Q: What chemical problem does this site pose for a binder?

A: The target, UPF0235 protein RAS1_40680 from Planctomycetota, presents strands and loops where lysines and arginines lie beside small hydrophobic patches. A binder has to accommodate both charge and nonpolar surface. All structures and binding effects here are computed and remain untested by experiment.

Q: These are the starting sequences, with the nanobody numbered sequentially along its chain.

Target: MTLDCLQLTESPAGVEFQIKVVPGASRDRVAGVLGTALKIAVSAPPEAGKANAAIIELLAARLAVRRKDVEIVSGHTQARKRIRVAGVSAVEVRQRLRQSDG

Nanobody: QVQLVESGGGLVQAGASLRLSCAASGSIFSSAFIEMGWYRQAPGKQRELVAAINTGNGNTNYADSVKGRFTISRDRAKNMVYLQMNSLKPEDTAVYYCNFEEFDDDYDYTSWGQGTQVTVSS

Predicted structure:
């Protein structure tokens, strides 16, 4: 998985990036990069509260942080969402996103 | 395939305005999500999103650094996307790229324009 175009922004609050949520998947997964955003596939619609909870759980697991360290900063009801993850650097985020079984 | 042609870049003084245009041509699949937008890249920096518009529902997204100054819009009949850039600052200097993305669970298509230079002098 190539992450060259994924835009990550570091700040004192953590690492911020955008995701694009694609509904209708058979399971929730990190599915690559679209533009400068991380593509995330989910089984629920992107506007549903279940989709947001699934996204937080998926990213927390993938980035090896706690659920409370993952925040949806904006776009709660839209496919394009802004995410902030506390407790990691941009380098760690890229490394952990590259570590995939598929 | 979707081909993108940008225009409207140039050299201006701080505080000026520019309007970028992007013409899209080619085949578009109506059943997928379609997002068009503008990205920019200054030398030595990552390419960053400036503004995006979802062609289905019209939702827009802006980088924090341009909110209130830039406006993205579209003309569906002409397959055009515009970026109105007001109150330009030297830090807006970059190559601006039009982007087209068409995607769903099992399909991705991404196209980039060649870029148009915007230079804002102090």
């Amino acid at each position: 998985m190539t992450l060259d175009c994924l835009q990550l922004t570091e700040s004192p609050a953590g690492v911020e990036f955008q995701i694009k949520v694609v509904p209708g998947a058979s399971r929730d997964r990190v599915a690559g990069v679209l533009g400068t955003a991380l593509k995330i596939a989910v089984s629920a619609p992107p506007e549903a509260g279940k989709a947001n909870a699934a996204i937080i759980e998926l990213l927390a697991a993938r980035l090896a942080v706690r659920r409370k360290d993952v925040e949806i900063v904006s776009g709660h009801t839209q496919a394009r969402k802004r995410i902030r993850v506390a407790g990691v650097s941009a380098v760690e985020v890229r490394q952990r996103l590259r570590q995939s079984d598929g | 395939q979707v081909q993108l042609v940008e225009s409207g870049g140039g050299l201006v003084q701080a505080g000026a305005s520019l309007r970028l245009s992007c013409a899209a041509s080619g085949s578009i699949f109506s059943s997928a999500f379609i997002e068009m937008g503008w990205y920019r890249q200054a030398p030595g920096k990552q390419r960053e999103l400036v503004a995006a518009i979802n062609t289905g529902n019209g939702n827009t997204n802006y980088a924090d650094s341009v909110k209130g100054r830039f406006t993205i819009s579209r003309d569906r009949a002409k397959n055009m996307v515009y970026l109105q850039m007001n109150s330009l600052k030297p830090e807006d200097t970059a190559v601006y790229y039009c982007n087209f993305e068409e995607f769903d669970d099992d399909y991705d298509y991404t196209s980039w324009g060649q870029g148009t230079q915007v230079t804002v002098s102090s």

Each round mutates the parent, the best nanobody so far. What is the verdict on phenylalanine 33 to arginine?

A: Favourable; predicted binding goes up, and Arg33 is kept. In CDR1, Phe33 rests against target Pro23, whereas arginine finds no lasting partner. The contacts do not explain the gain.

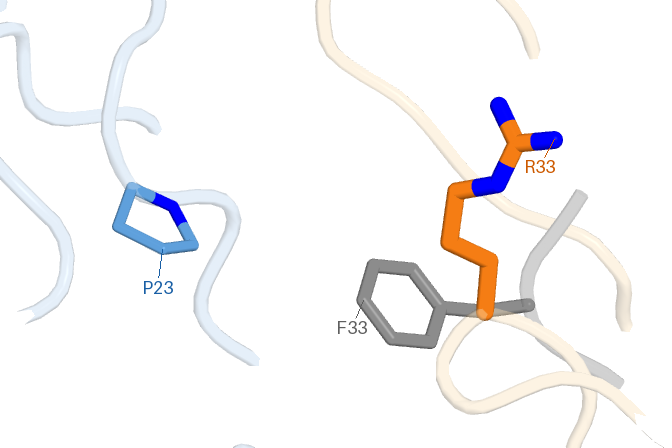
Phenylalanine 33 to arginine near target Pro23, with the old side chain gray, the new one orange and target residues blue. Only one of the repeated predictions is pictured each time, with dashes for its possible hydrogen bonds; the text counts only contacts that most of the models share.

Q: Does alanine 52 to glycine tend to improve or spoil binding?

A: It is predicted to spoil it badly. Ala52 in CDR2 only grazes target Arg80, and the variant has no reliable placement. Glycine may loosen the local backbone.

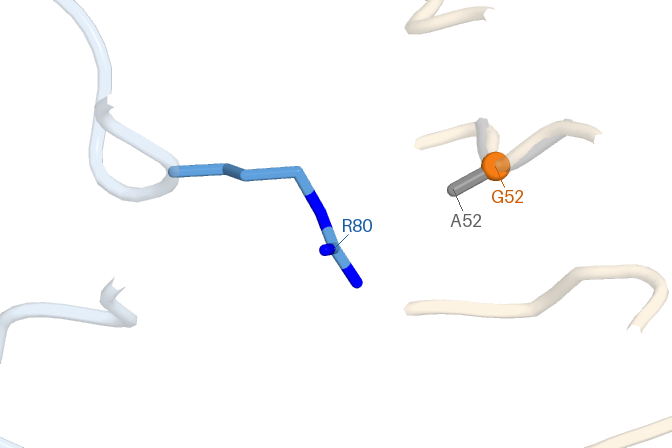
Alanine 52 to glycine near target Arg80, overlaid on the parent's pose.

Q: Tell me plainly whether aspartate 104 to histidine helps or harms.

A: It helps greatly in the prediction, and His104 joins the parent. Both residues at this CDR3 position make a backbone hydrogen bond to target Lys39, while binder Asp106 loses its salt bridge to target Arg29. Thinning a run of acidic residues may ease repulsion within the loop, but the contacts show no cause.

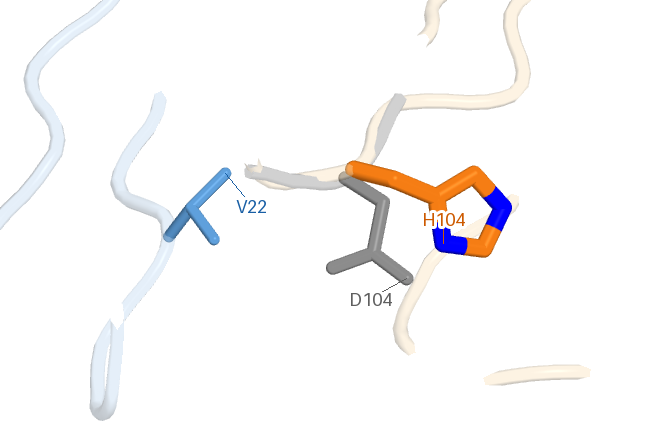
Aspartate 104 to histidine, with target Val22.

Q: How would you judge arginine 33 to valine?

A: Very unfavourable; modelled binding drops. In this parent Arg33 brushes target Val22 and Pro23. Short, branched valine yields no trustworthy pose, so the reason is unclear.

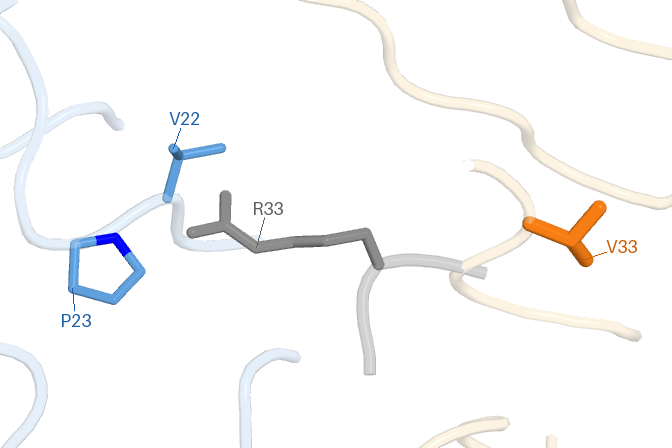
Arginine 33 to valine near target Val22 and Pro23, overlaid on the parent's pose.

Q: Does arginine 33 to tyrosine improve binding or spoil it?

A: It is expected to spoil it severely. The ring settles against target Pro23, but binder Asp105 loses its hydrogen bonds to target Ser26, and binder Tyr39 leaves target Gly35. The local contact may come at the expense of fit elsewhere.

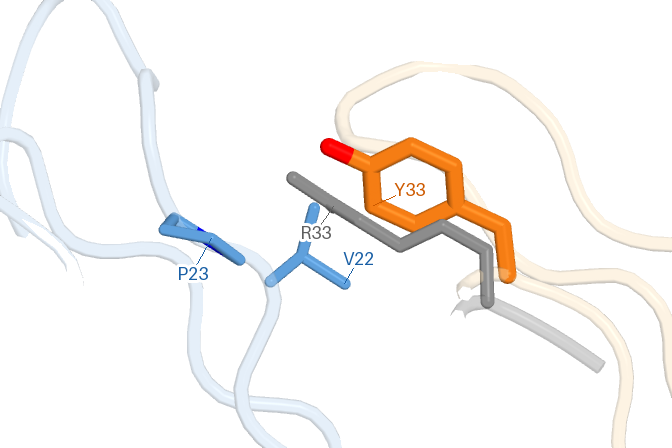
Arginine 33 to tyrosine, with target Val22 and Pro23.

Q: Does aspartate 108 to arginine help or harm?

A: It harms predicted binding greatly. Asp108 in CDR3 lies against target Leu34 and Lys39, forming a salt bridge with the lysine. The variant has no dependable pose, plausibly because that attraction is gone and like charges would meet.

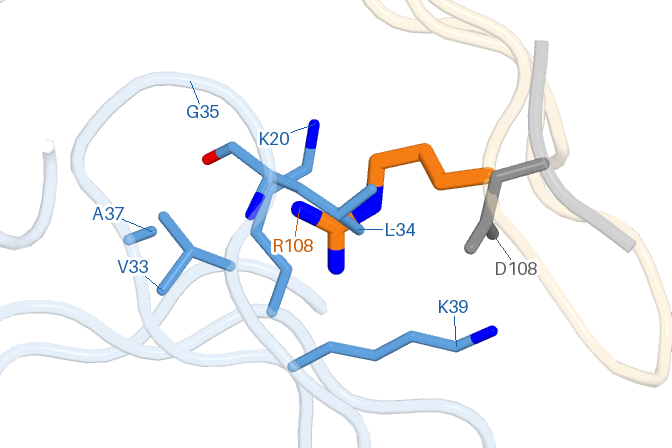
Aspartate 108 to arginine near target Leu34 and Lys39, overlaid on the parent's pose.

Q: What verdict does aspartate 105 to glycine get?

A: Strongly unfavourable; computed binding falls. Asp105 in CDR3 touches target Ala25, hydrogen bonds to Ser26 and pairs with Arg29, while its backbone bonds to Arg29 and Lys39. Glycine removes the carboxylate and adds flexibility, which probably explains why no convincing pose emerges.

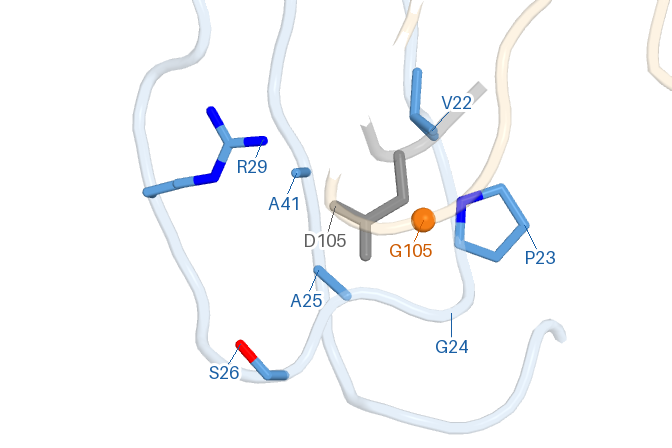
Aspartate 105 to glycine, with target Ala25, Ser26 and Arg29.

Q: Would aspartate 108 to serine improve or spoil binding?

A: It spoils it badly in the model, leaving the pose uncertain. Serine cannot replace the salt bridge to target Lys39. Since a neutral residue fares poorly as well as a positive one, the acid itself seems to matter.

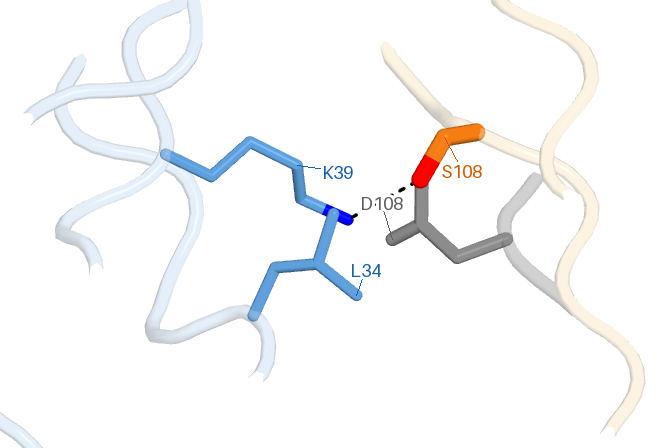
Aspartate 108 to serine, with target Leu34 and Lys39.

Q: Plainly, does glutamate 101 to phenylalanine help or harm?

A: It harms greatly, by prediction. Glu101 in CDR3 pairs with target Lys20, touches Leu34 and hydrogen bonds to the Gly35 backbone. A phenyl ring can make neither polar link, which may be why the variant lacks a reliable placement.

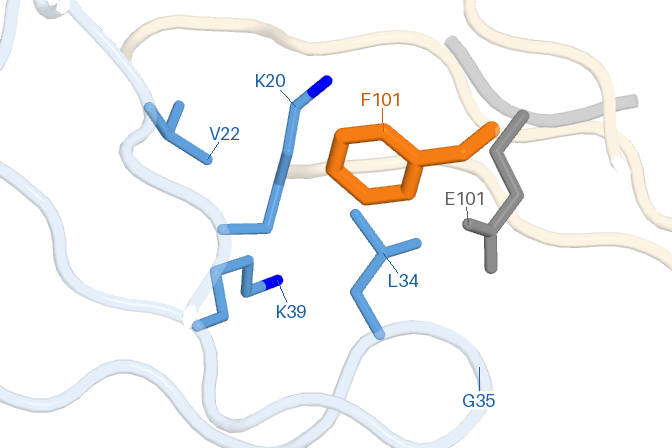
Glutamate 101 to phenylalanine, with target Lys20, Leu34 and Gly35.

Q: What is your verdict on asparagine 57 to leucine?

A: Very unfavourable; expected binding goes down. Asn57 in CDR2 skims target Gln78, and leucine holds no consistent contact. So small a change in contacts does not account for the loss.

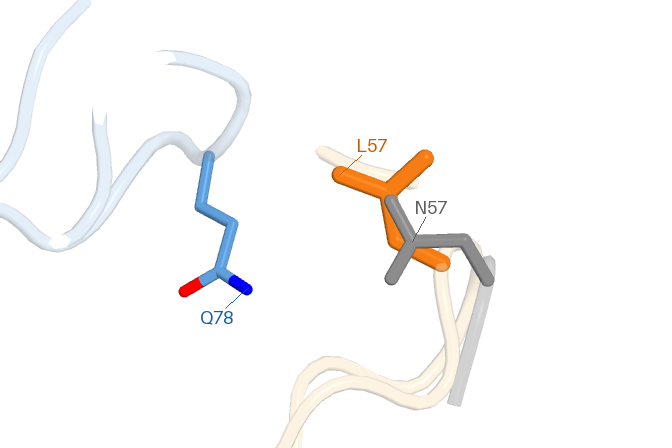
Asparagine 57 to leucine, with target Gln78.

Q: Is glutamate 35 to tyrosine likely to improve or spoil binding?

A: The prediction is that it spoils it. Glu35 in CDR1 forms salt bridges with target Lys20 and Arg80. With tyrosine the nanobody sits differently, the ring meeting target Pro23, Ala44 and Pro45 and hydrogen bonding to the Ser43 backbone. The acid probably helps fix the parent's orientation.

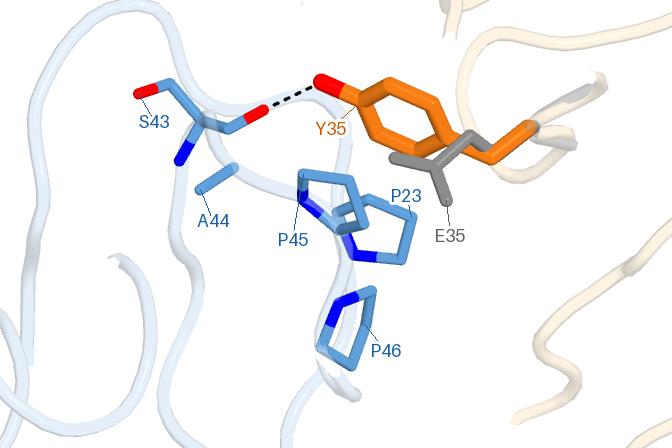
Glutamate 35 to tyrosine near target Pro23, Ser43, Ala44 and Pro45, with the parent overlaid on the new pose.

Q: And asparagine 61 to phenylalanine: help or harm?

A: Harm, in the model. Asn61 in CDR2 hydrogen bonds to target Gln18 and lies against Arg80. Phenylalanine keeps the Arg80 contact and reaches Gln78, which apparently does not repay the lost hydrogen bond.

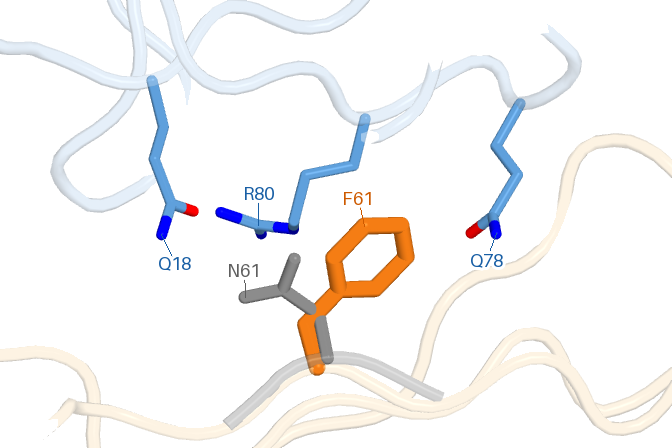
Asparagine 61 to phenylalanine, with target Gln18, Gln78 and Arg80.

Q: How do you rate arginine 33 to leucine?

A: Highly unfavourable; predicted binding falls. Arginine's light touch on target Val22 and Pro23 gives way to an unsettled pose. As with valine, hydrophobic character seems insufficient here.

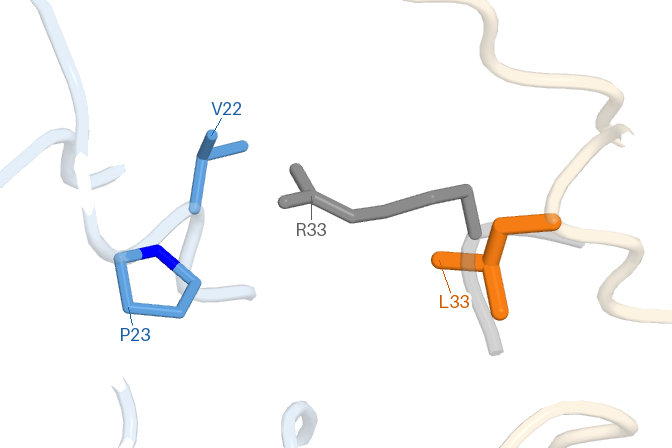
Arginine 33 to leucine near target Val22 and Pro23, overlaid on the parent's pose.

Q: Does aspartate 106 to tryptophan tend to improve or spoil things?

A: It spoils modelled binding severely. Asp106 in CDR3 is only just in reach of target Arg29, yet the variant has no credible pose. Lost charge or added bulk could be responsible.

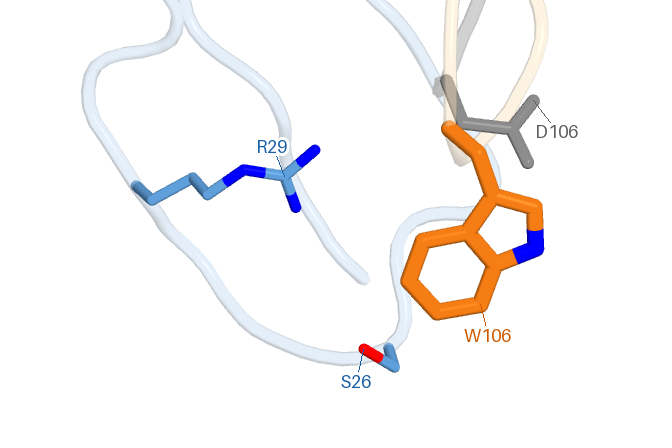
Aspartate 106 to tryptophan, with target Ser26 and Arg29.

Q: Tell me whether threonine 110 to valine helps or harms.

A: It helps predicted binding, and Val110 is carried forward. Thr110 in CDR3 has no regular partner, whereas valine lightly meets target Leu34. Framework Trp112 gains contact with target Gly35, although binder Asp105 loses its backbone bond to target Lys39. A methyl in place of a hydroxyl may suit this nonpolar patch.

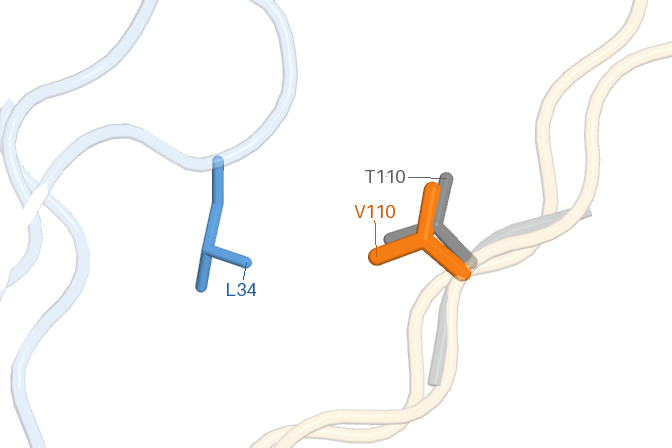
Threonine 110 to valine, with target Leu34.

Q: What verdict would you give arginine 33 to methionine?

A: Very unfavourable; computed binding goes down. Methionine leans on target Pro23 more than arginine does, and binder Phe103 gains target Val22, but binder Asp105 loses a hydrogen bond to target Ser26. As with tyrosine, closer contact here may disturb CDR3.

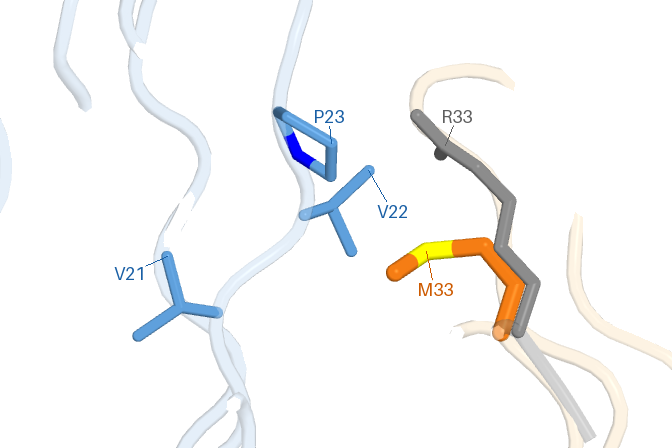
Arginine 33 to methionine, with target Val22 and Pro23.

Q: Does phenylalanine 103 to valine improve or spoil binding?

A: It seems to do neither in the prediction, so the parent stands. Phe103 in CDR3 contacts target Lys20, Leu34 and Ala79, while valine contacts Leu34 and Lys39. Binder Asp105 regains its backbone bond to target Lys39, and binder Tyr39 loses its hydrogen bond to target Arg80. These changes may roughly cancel.

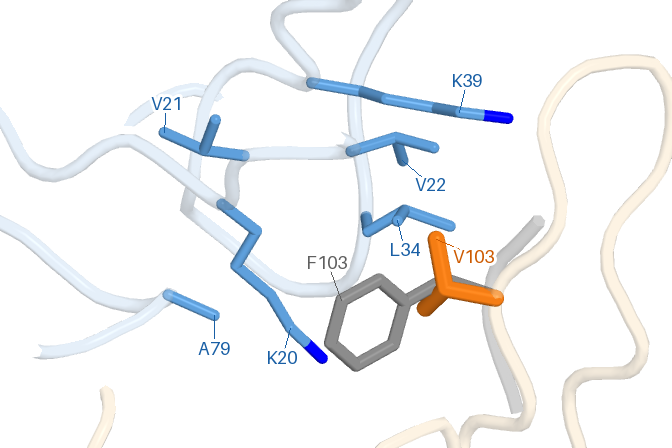
Phenylalanine 103 to valine, with target Lys20, Leu34, Lys39 and Ala79.

Q: Which design comes out best overall?

A: The one carrying Arg33, His104 and Val110. Its predicted binding is far better than the starting design's, and its interface is modelled with confidence.

Final nanobody: QVQLVESGGGLVQAGASLRLSCAASGSIFSSARIEMGWYRQAPGKQRELVAAINTGNGNTNYADSVKGRFTISRDRAKNMVYLQMNSLKPEDTAVYYCNFEEFHDDYDYVSWGQGTQVTVSS

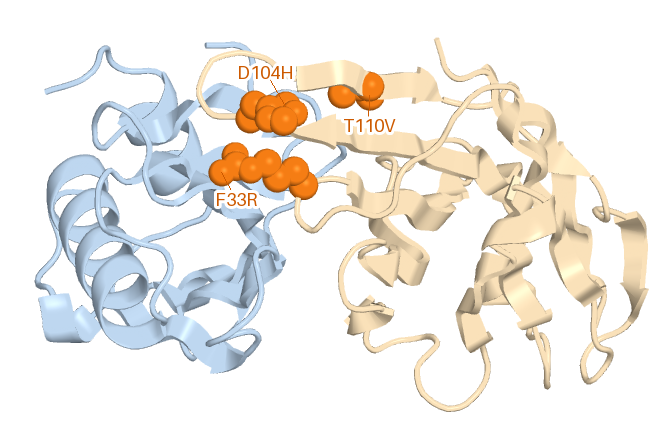
The final complex, with the target pale blue, the binder pale orange and the side chains that differ from the start as orange spheres.

Q: What does this target want from a binder?

A: The predictions favor acids facing its basic residues: binder Glu35 for Lys20 and Arg80, Glu101 for Lys20, Asp105 for Arg29 and Asp108 for Lys39. Framework Asp64 also pairs with target Arg82, and framework Tyr39 and Leu49 meet target Arg80, though none of these is varied.

Around target Leu34, nonpolar side chains suit the binder: valine at 110, and phenylalanine or valine at 103. Acid is not preferred everywhere, since histidine beats aspartate at 104. At 33, arginine outdoes every hydrophobic or aromatic residue tried, despite making little contact.

The models argue against replacing the paired acids, putting glycine at 52, or swapping Asn57, Asn61 or Asp106 for larger hydrophobic residues.